Q: The target is a peptidase inhibitor of family I36: MRLRSALLAALGAALLTATTPASASAATGQFRYDYVTEEGYEATGFLNSPPSGRCIDLPGVGEDNPQPGHSPKNRTDAPATVFTDANCEGSSFTLRPRTGGASERLKVRSVVFN

The starting minibinder has 77 residues: MIILYRILRELRRKYSDYEVLYAIERYDDGTLVRVVVVIRNGEKKYYLIILKKDENGKPRLYEYYSENAEDLIKYLQ

The two are predicted to dock like this:
Amino acid sequence: MRLRSALLAALGAALLTATTPASASAATGQFRYDYVTEEGYEATGFLNSPPSGRCIDLPGVGEDNPQPGHSPKNRTDAPATVFTDANCEGSSFTLRPRTGGASERLKVRSVVFN
Amino acid sequence: MIILYRILRELRRKYSDYEVLYAIERYDDGTLVRVVVVIRNGEKKYYLIILKKDENGKPRLYEYYSENAEDLIKYLQ
């Protein structure tokens, strides 16, 4: 079998055997945000099926990155409350389920889904 | 290689217990790097990192995060 197919099968098996049912609930869908990496790459982050009820620090936009995330789009089935600071601190704004979104003026470093 | 090395160095700085499940640099379809990582420090956090050229030929990074591995498998096919 080809290397690509073997790697995908190995990743699938490892992921399945490593899964643990820890979260009681999760939002269905995807949450996205844009940012710029410390190296200067333009980037888009995606949270797939994020857990509900606990704070999620957005990958790539921790406080060690001087630029926060921005332009969040909520395509999950749950309201998403975004925060200017890590650990769901600072100013907040709640995006509607499925259609919620904001412009680059809304700066984000963390989110919670309820 | 240099991009992959940078990603792995960053992971070593942030996490003490992680595993790289898949990492390839350069694809013929314009993809430069594809990396799948699991963090095993108490909770399983899965990252799929794709660096590819956008429509203007500039590299753009796409980072997918999930706590469920099944949510990321579809992006590998």

Where do they meet?

A: The binder's fourth strand pairs with the target strand from Glu42 to Asn48. Its first helix lies near acidic target loops, and its sheet and second helix meet a leucine-rich target helix. All structures and outcomes here are computed predictions, not binding measurements.

Q: Round 1 is R60E/L61E. Binder Arg60 forms salt bridges with target Asp34 and Glu42, and binder Leu61 rests on target Ala43. What happens?

A: The modelled interface deteriorates sharply, leaving no reliable placement. The added carboxylates may repel this acidic patch.

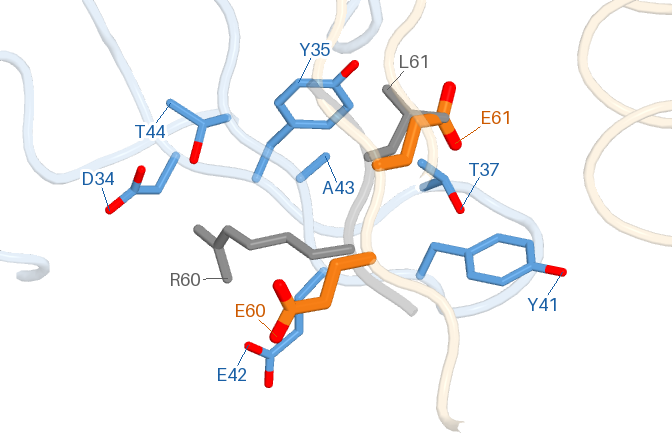
R60E/L61E overlaid on the parent's pose near target Asp34, Glu42 and Ala43, with old side chains gray, new ones orange and target residues blue. Only one of the repeated predictions is pictured each time, with dashes for its possible hydrogen bonds; a bond that most other predictions lack is treated as absent in the text.

Q: Round 2 is Y46I/D71T. Binder Tyr46 grazes the target helix, while binder Asp71 hydrogen-bonds to target Asn48 and Ser49.

A: This is predicted to be strongly deleterious, and the pose becomes uncertain. Threonine may not sustain those bonds, though either mutation could be responsible.

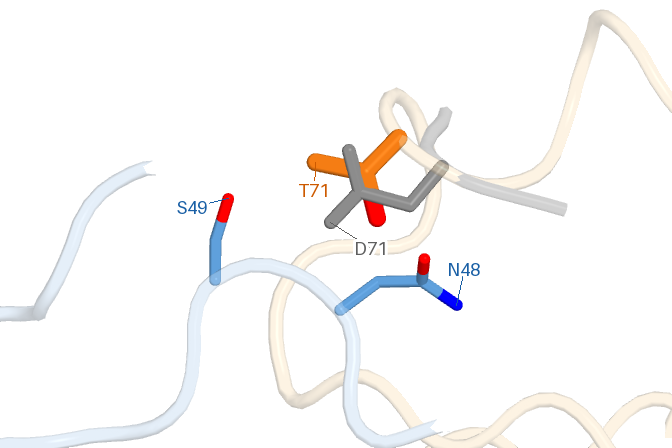
D71T beside target Asn48 and Ser49.

Q: What about E43R/K44L/Y47F? Binder Glu43 has no stable partner, Lys44 brushes target Ala18, and binder Tyr47 lies against target Pro59.

A: It is predicted to be neutral. Binder Arg43 meets the like-charged target Arg54. Binder Phe47 keeps the proline contact, suggesting the hydroxyl is dispensable.

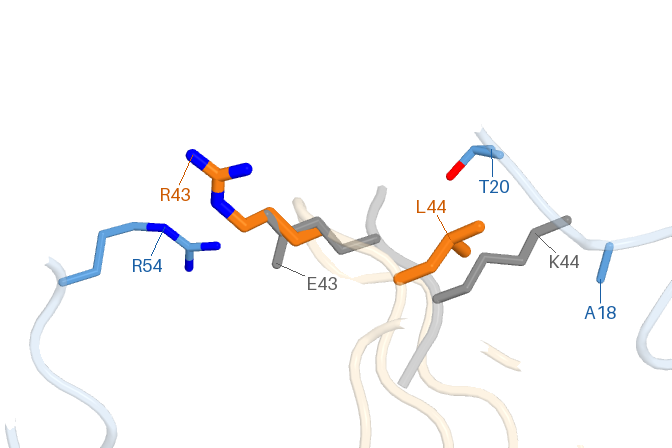
K44L and E43R near target Ala18, Thr20 and Arg54.

Q: Round 4 is Y46W/Y64F/E67Q. Binder Tyr46 skims the target helix, binder Tyr64 touches target Phe46, and binder Glu67 pairs with target Arg54.

A: It is inferior by the score. Binder Phe64 keeps its contact, but Trp46 finds none and Gln67 lacks the salt bridge. The missing charge may contribute.

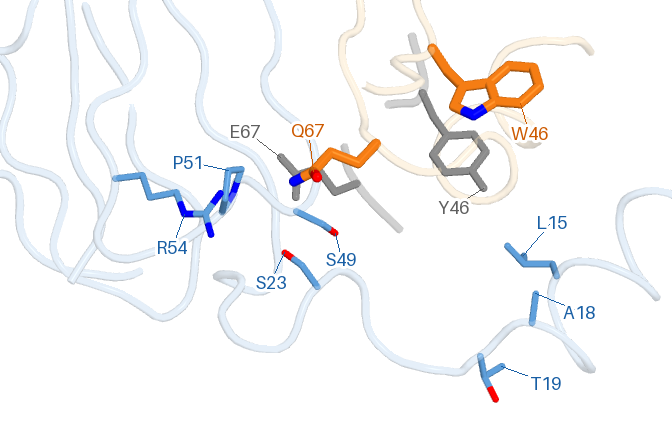
E67Q and Y46W with target Leu15, Ala18, Pro51 and Arg54.

Q: And R60H/L76Y? Binder Arg60 has its salt bridges, and Leu76 touches target Leu8.

A: The score is essentially unchanged. Binder His60 loses the bridges but still hydrogen-bonds to target Thr44, and binder Tyr76 has no lasting contact. Those bridges appear expendable.

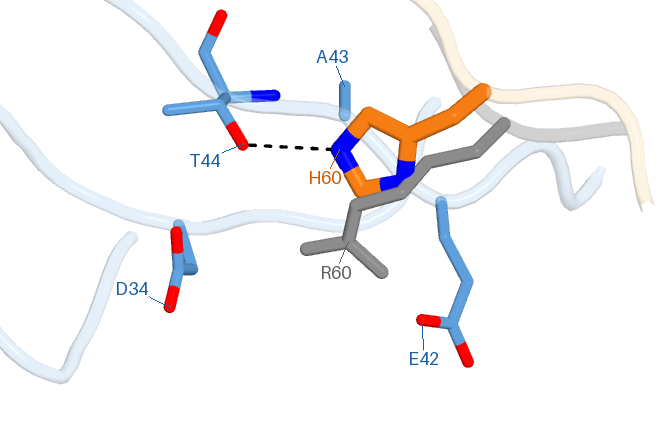
R60H near target Asp34, Glu42 and Thr44.

Q: Round 6 is E10K/E63M. Binder Glu10 sits near target Glu38 and Asp64, and binder Glu63 hydrogen-bonds to target Tyr35.

A: This is computed to be favorable and becomes the parent, the design that further mutations build on. Binder Lys10 forms salt bridges with target Glu38 and Glu39, while binder Met63 reaches target Pro59. Both charge complementarity and nonpolar packing plausibly help.

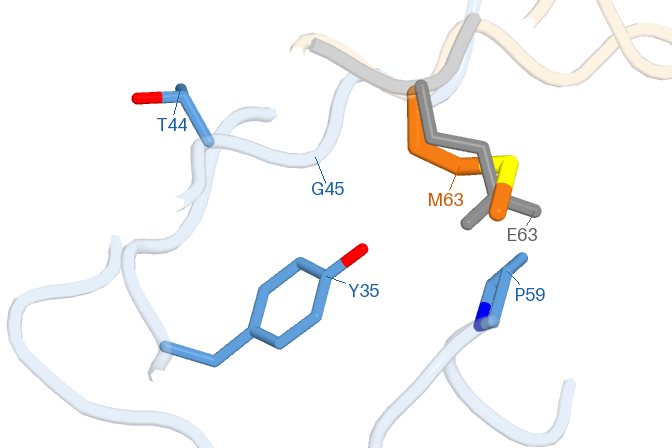
E63M beside target Tyr35 and Pro59.

Q: Next is E19R/D71E. Binder Glu19 has no regular contact, and Asp71 leans on target Asn48.

A: The predicted effect is neutral. Binder Arg19 stays unengaged, and Glu71 hydrogen-bonds to target Asn48 and Ser49 without evident net benefit.

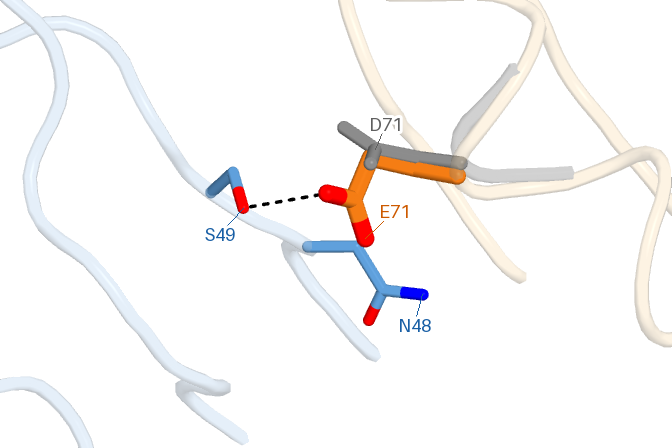
D71E beside target Asn48 and Ser49.

Q: Round 8 is Y47V/R60Y. Binder Tyr47 touches target Pro59, and binder Arg60 engages target Asp34, Glu42 and Thr44.

A: It is predicted to bind more weakly, in a different pose. Binder Tyr60 lies on target Thr44 and Phe46, while binder Val47 is probably too short to reach the proline.

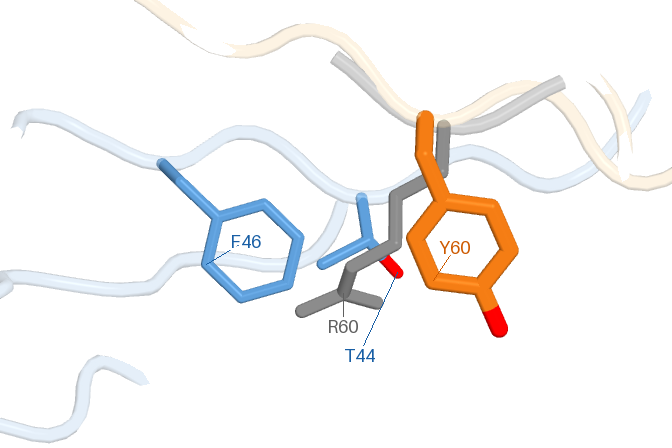
R60Y near target Thr44 and Phe46, with the parent overlaid on the new pose.

Q: How about E25K/Y47F/M63L? Binder Glu25 grazes target Ser5, and binder Tyr47 and Met63 share target Pro59.

A: It is level with the parent by the score. The pose shifts and binder Lys25 meets target Leu3. Both proline contacts survive, so those replacements seem conservative.

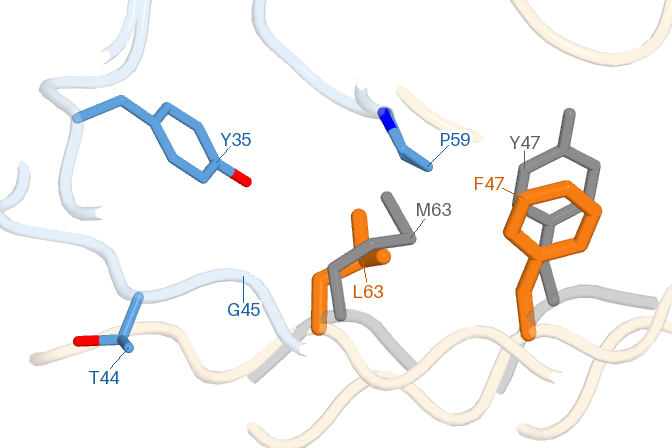
M63L and Y47F around target Tyr35 and Pro59.

Q: Round 10 is R26W/E67D. Binder Arg26 has no stable partner, while Glu67 contacts target Pro51 and Arg54.

A: This is computed to be highly unfavorable. Binder Asp67 keeps the salt bridge but loses the proline, perhaps because it is shorter. Binder Trp26 gains no contact, though it could still matter.

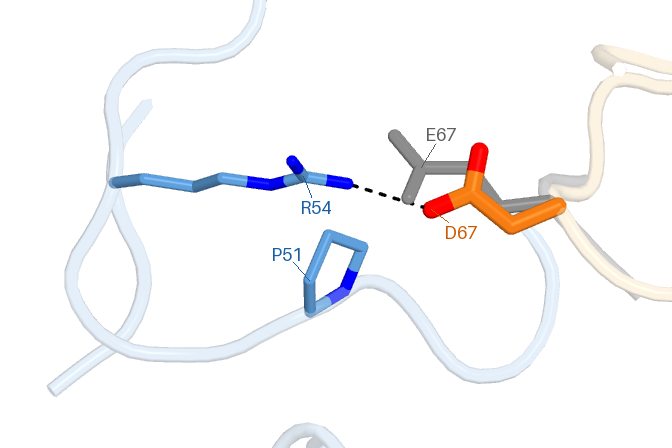
E67D beside target Pro51 and Arg54.

Q: Round 11 is L21K/V35I/M63Y. Binder Leu21 touches target Leu15, binder Val35 is unengaged, and Met63 rests on target Pro59.

A: The modelled interface improves greatly, making this the parent. In a shifted pose, binder Tyr63 covers target Pro59 and Gly60, binder Ile35 reaches target Leu11, and binder Lys21 disengages. Binder Ile3 also gains contacts. Broader packing is a likely reason, but no mutation is isolated.

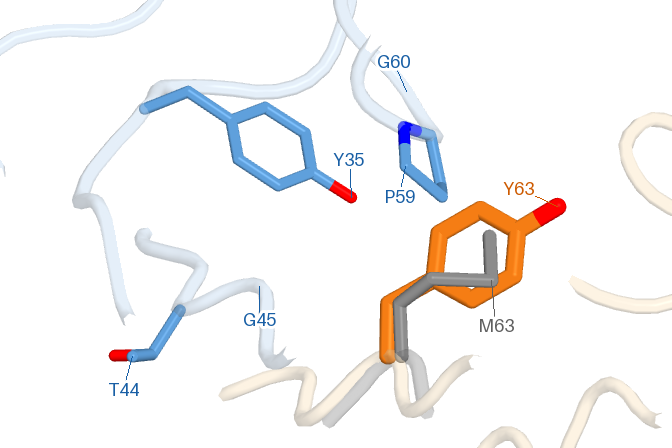
M63Y with target Tyr35, Pro59 and Gly60.

Q: What of I39E/Y47L? Binder Ile39 makes no consistent contact, and Tyr47 now only brushes target Pro59.

A: It is far inferior by the score. Neither new residue engages the target, and binder Tyr63 loses target Gly60. The contacts explain little; the glutamate might disturb the binder's own fold.

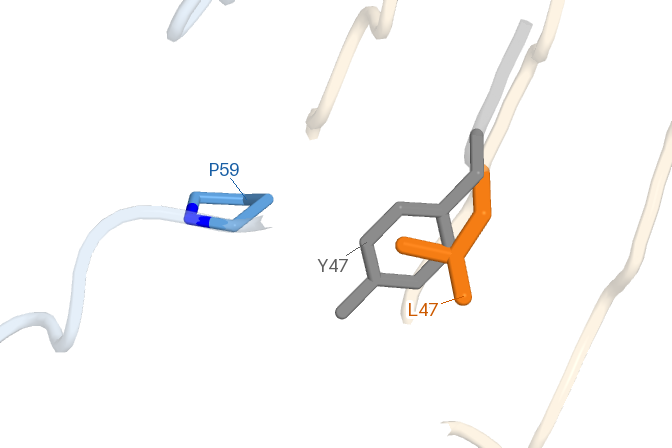
Y47L near target Pro59.

Q: Round 13 is D29I/Y65W. Binder Asp29 lacks a partner, while Tyr65 joins the strand pairing and touches target Leu47.

A: It is predicted to bind much more weakly. Binder Ile29 stays unengaged, yet Trp65 adds target Pro50, Pro51, Ile56 and Pro59, so the contacts do not explain the decline.

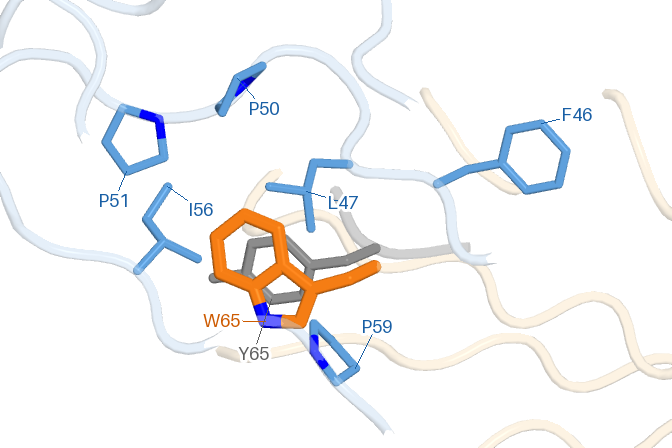
Y65W among target Leu47, Pro50, Pro51, Ile56 and Pro59.

Q: And R60K/E67D? Binder Arg60 contacts target Glu42 and Thr44, and binder Glu67 contacts target Pro51 and Arg54.

A: The modelled interface deteriorates badly. Binder Lys60 preserves its contacts, while Asp67 again loses the proline. That casts suspicion on E67D, though it has not appeared alone.

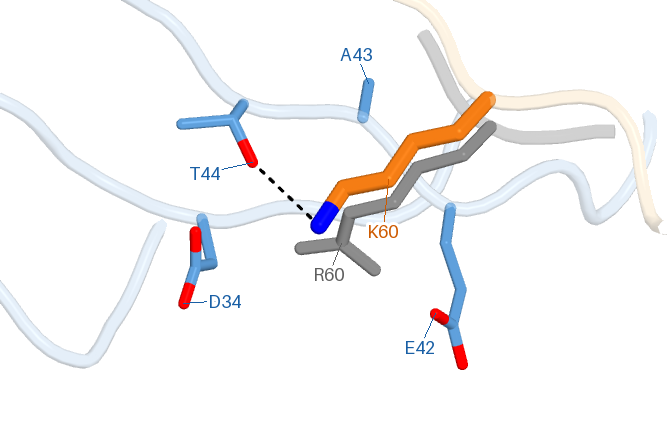
R60K near target Glu42, Ala43 and Thr44.

Q: Round 15 is D29Y/G42S/L61W. Binder Asp29 is unengaged, Gly42 skims target Thr20, and binder Leu61 sits on target Ala43.

A: This is predicted to be very deleterious. Neither loop replacement holds a contact. Binder Trp61 adds target Tyr41, but the pose shifts and the binder's first helix loses contacts, possibly through crowding.

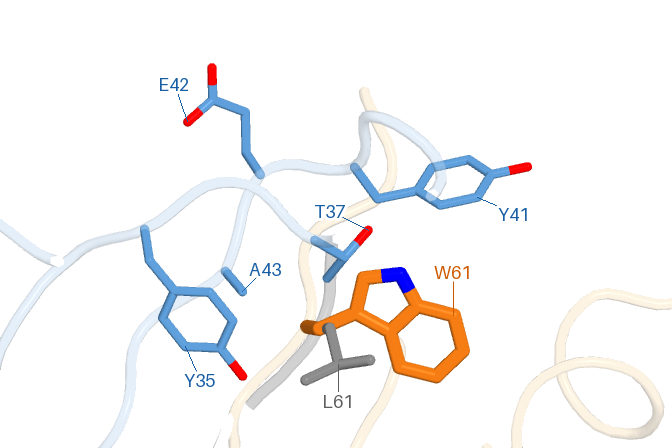
L61W near target Thr37, Tyr41 and Ala43.

Q: Next is K10H/L61K/Y65N. Binder Lys10 pairs with target Glu38 and Asp64, and binder Leu61 and Tyr65 touch target Ala43 and Leu47, respectively.

A: It is computed to be strongly unfavorable, with no dependable pose. Weakening the charge pairing while removing nonpolar packing probably costs too much.

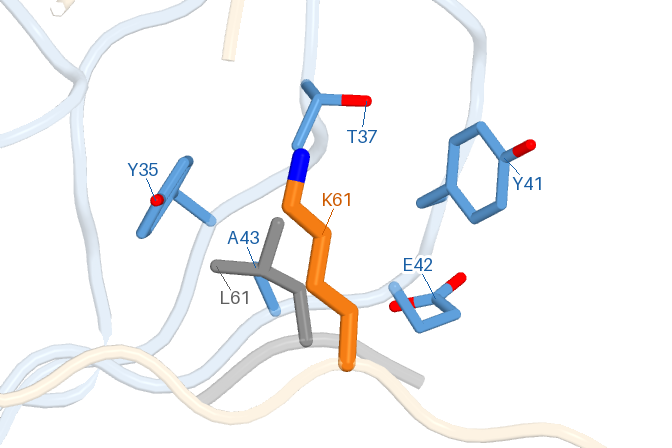
L61K overlaid on the parent's pose near target Tyr35, Tyr41 and Ala43.

Q: Round 17 is I3V/R60N. Binder Ile3 touches target Thr37, Glu39 and Tyr41, and binder Arg60 contacts target Glu42 and Thr44.

A: It is superior by the score and becomes the parent. Binder Val3 keeps the same partners, Asn60 only grazes target Glu42, and binder Leu76 gains target Leu7. These contacts offer no clear cause.

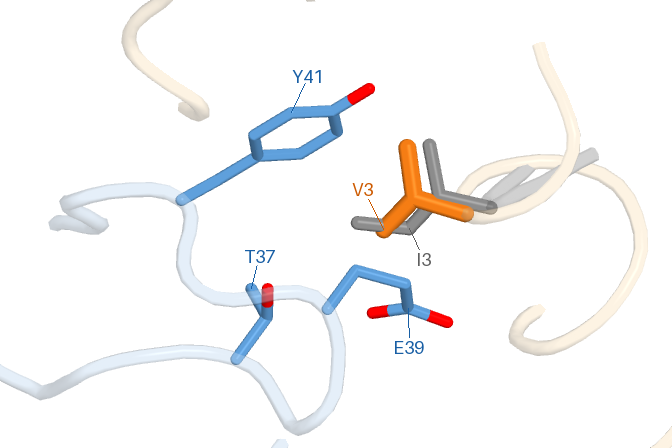
I3V beside target Thr37, Glu39 and Tyr41.

Q: Round 18 is E25W/Y27L. Binder Glu25 hydrogen-bonds to the backbone of target Ala6, and both binder residues touch target Leu7.

A: It is predicted to be neutral, so the parent stays. Both positions largely disengage as the pose shifts, while binder Ile73 gains target Leu16, perhaps compensating.

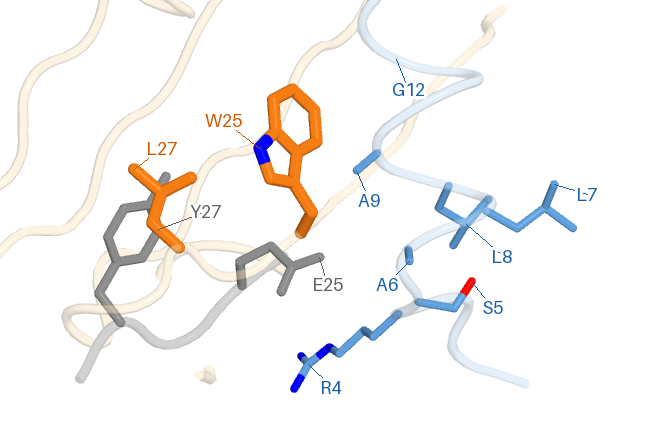
E25W/Y27L near target Ala6, Leu7, Leu8 and Gly12.

Q: Which design is best overall?

A: The one carrying I3V/E10K/L21K/V35I/R60N/E63Y, far superior to the start by the score and with a confidently predicted interface: MIVLYRILRKLRRKYSDYEVKYAIERYDDGTLVRIVVVIRNGEKKYYLIILKKDENGKPNLYYYYSENAEDLIKYLQ

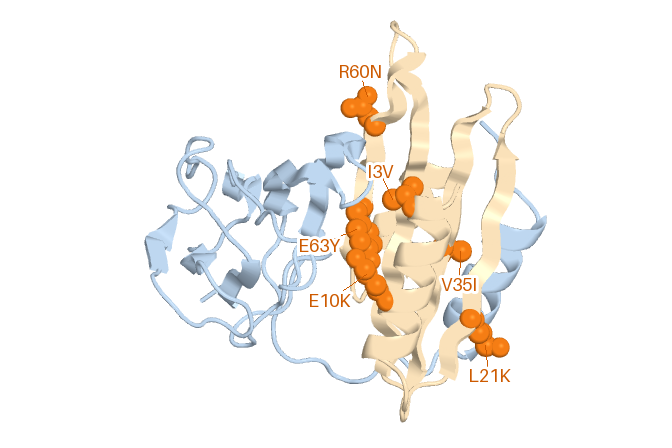
The final complex, with the target pale blue, the binder pale orange and side chains that differ from the start as orange spheres.

Q: What does this target want from a binder?

A: The predictions favor backbone pairing of binder residues 61, 63 and 65 with the target strand. The preferred side chains are leucine at 61 over target Ala43, tyrosine at 63 against target Pro59 and Gly60, and tyrosine at 65 on target Leu47. Around that core, they favor binder Lys10 facing the acidic loops, Glu67 reaching target Pro51 and Arg54, branched nonpolar residues at binder positions 3 and 35, and an aromatic ring at 47. Binder position 60 needs no positive charge.

Designs fare poorly in the model with charge at 61, tryptophan at 61 or 65, aliphatic residues at 47, or a shorter or uncharged residue at 67. Since the mutations come in groups, each of these preferences remains an inference.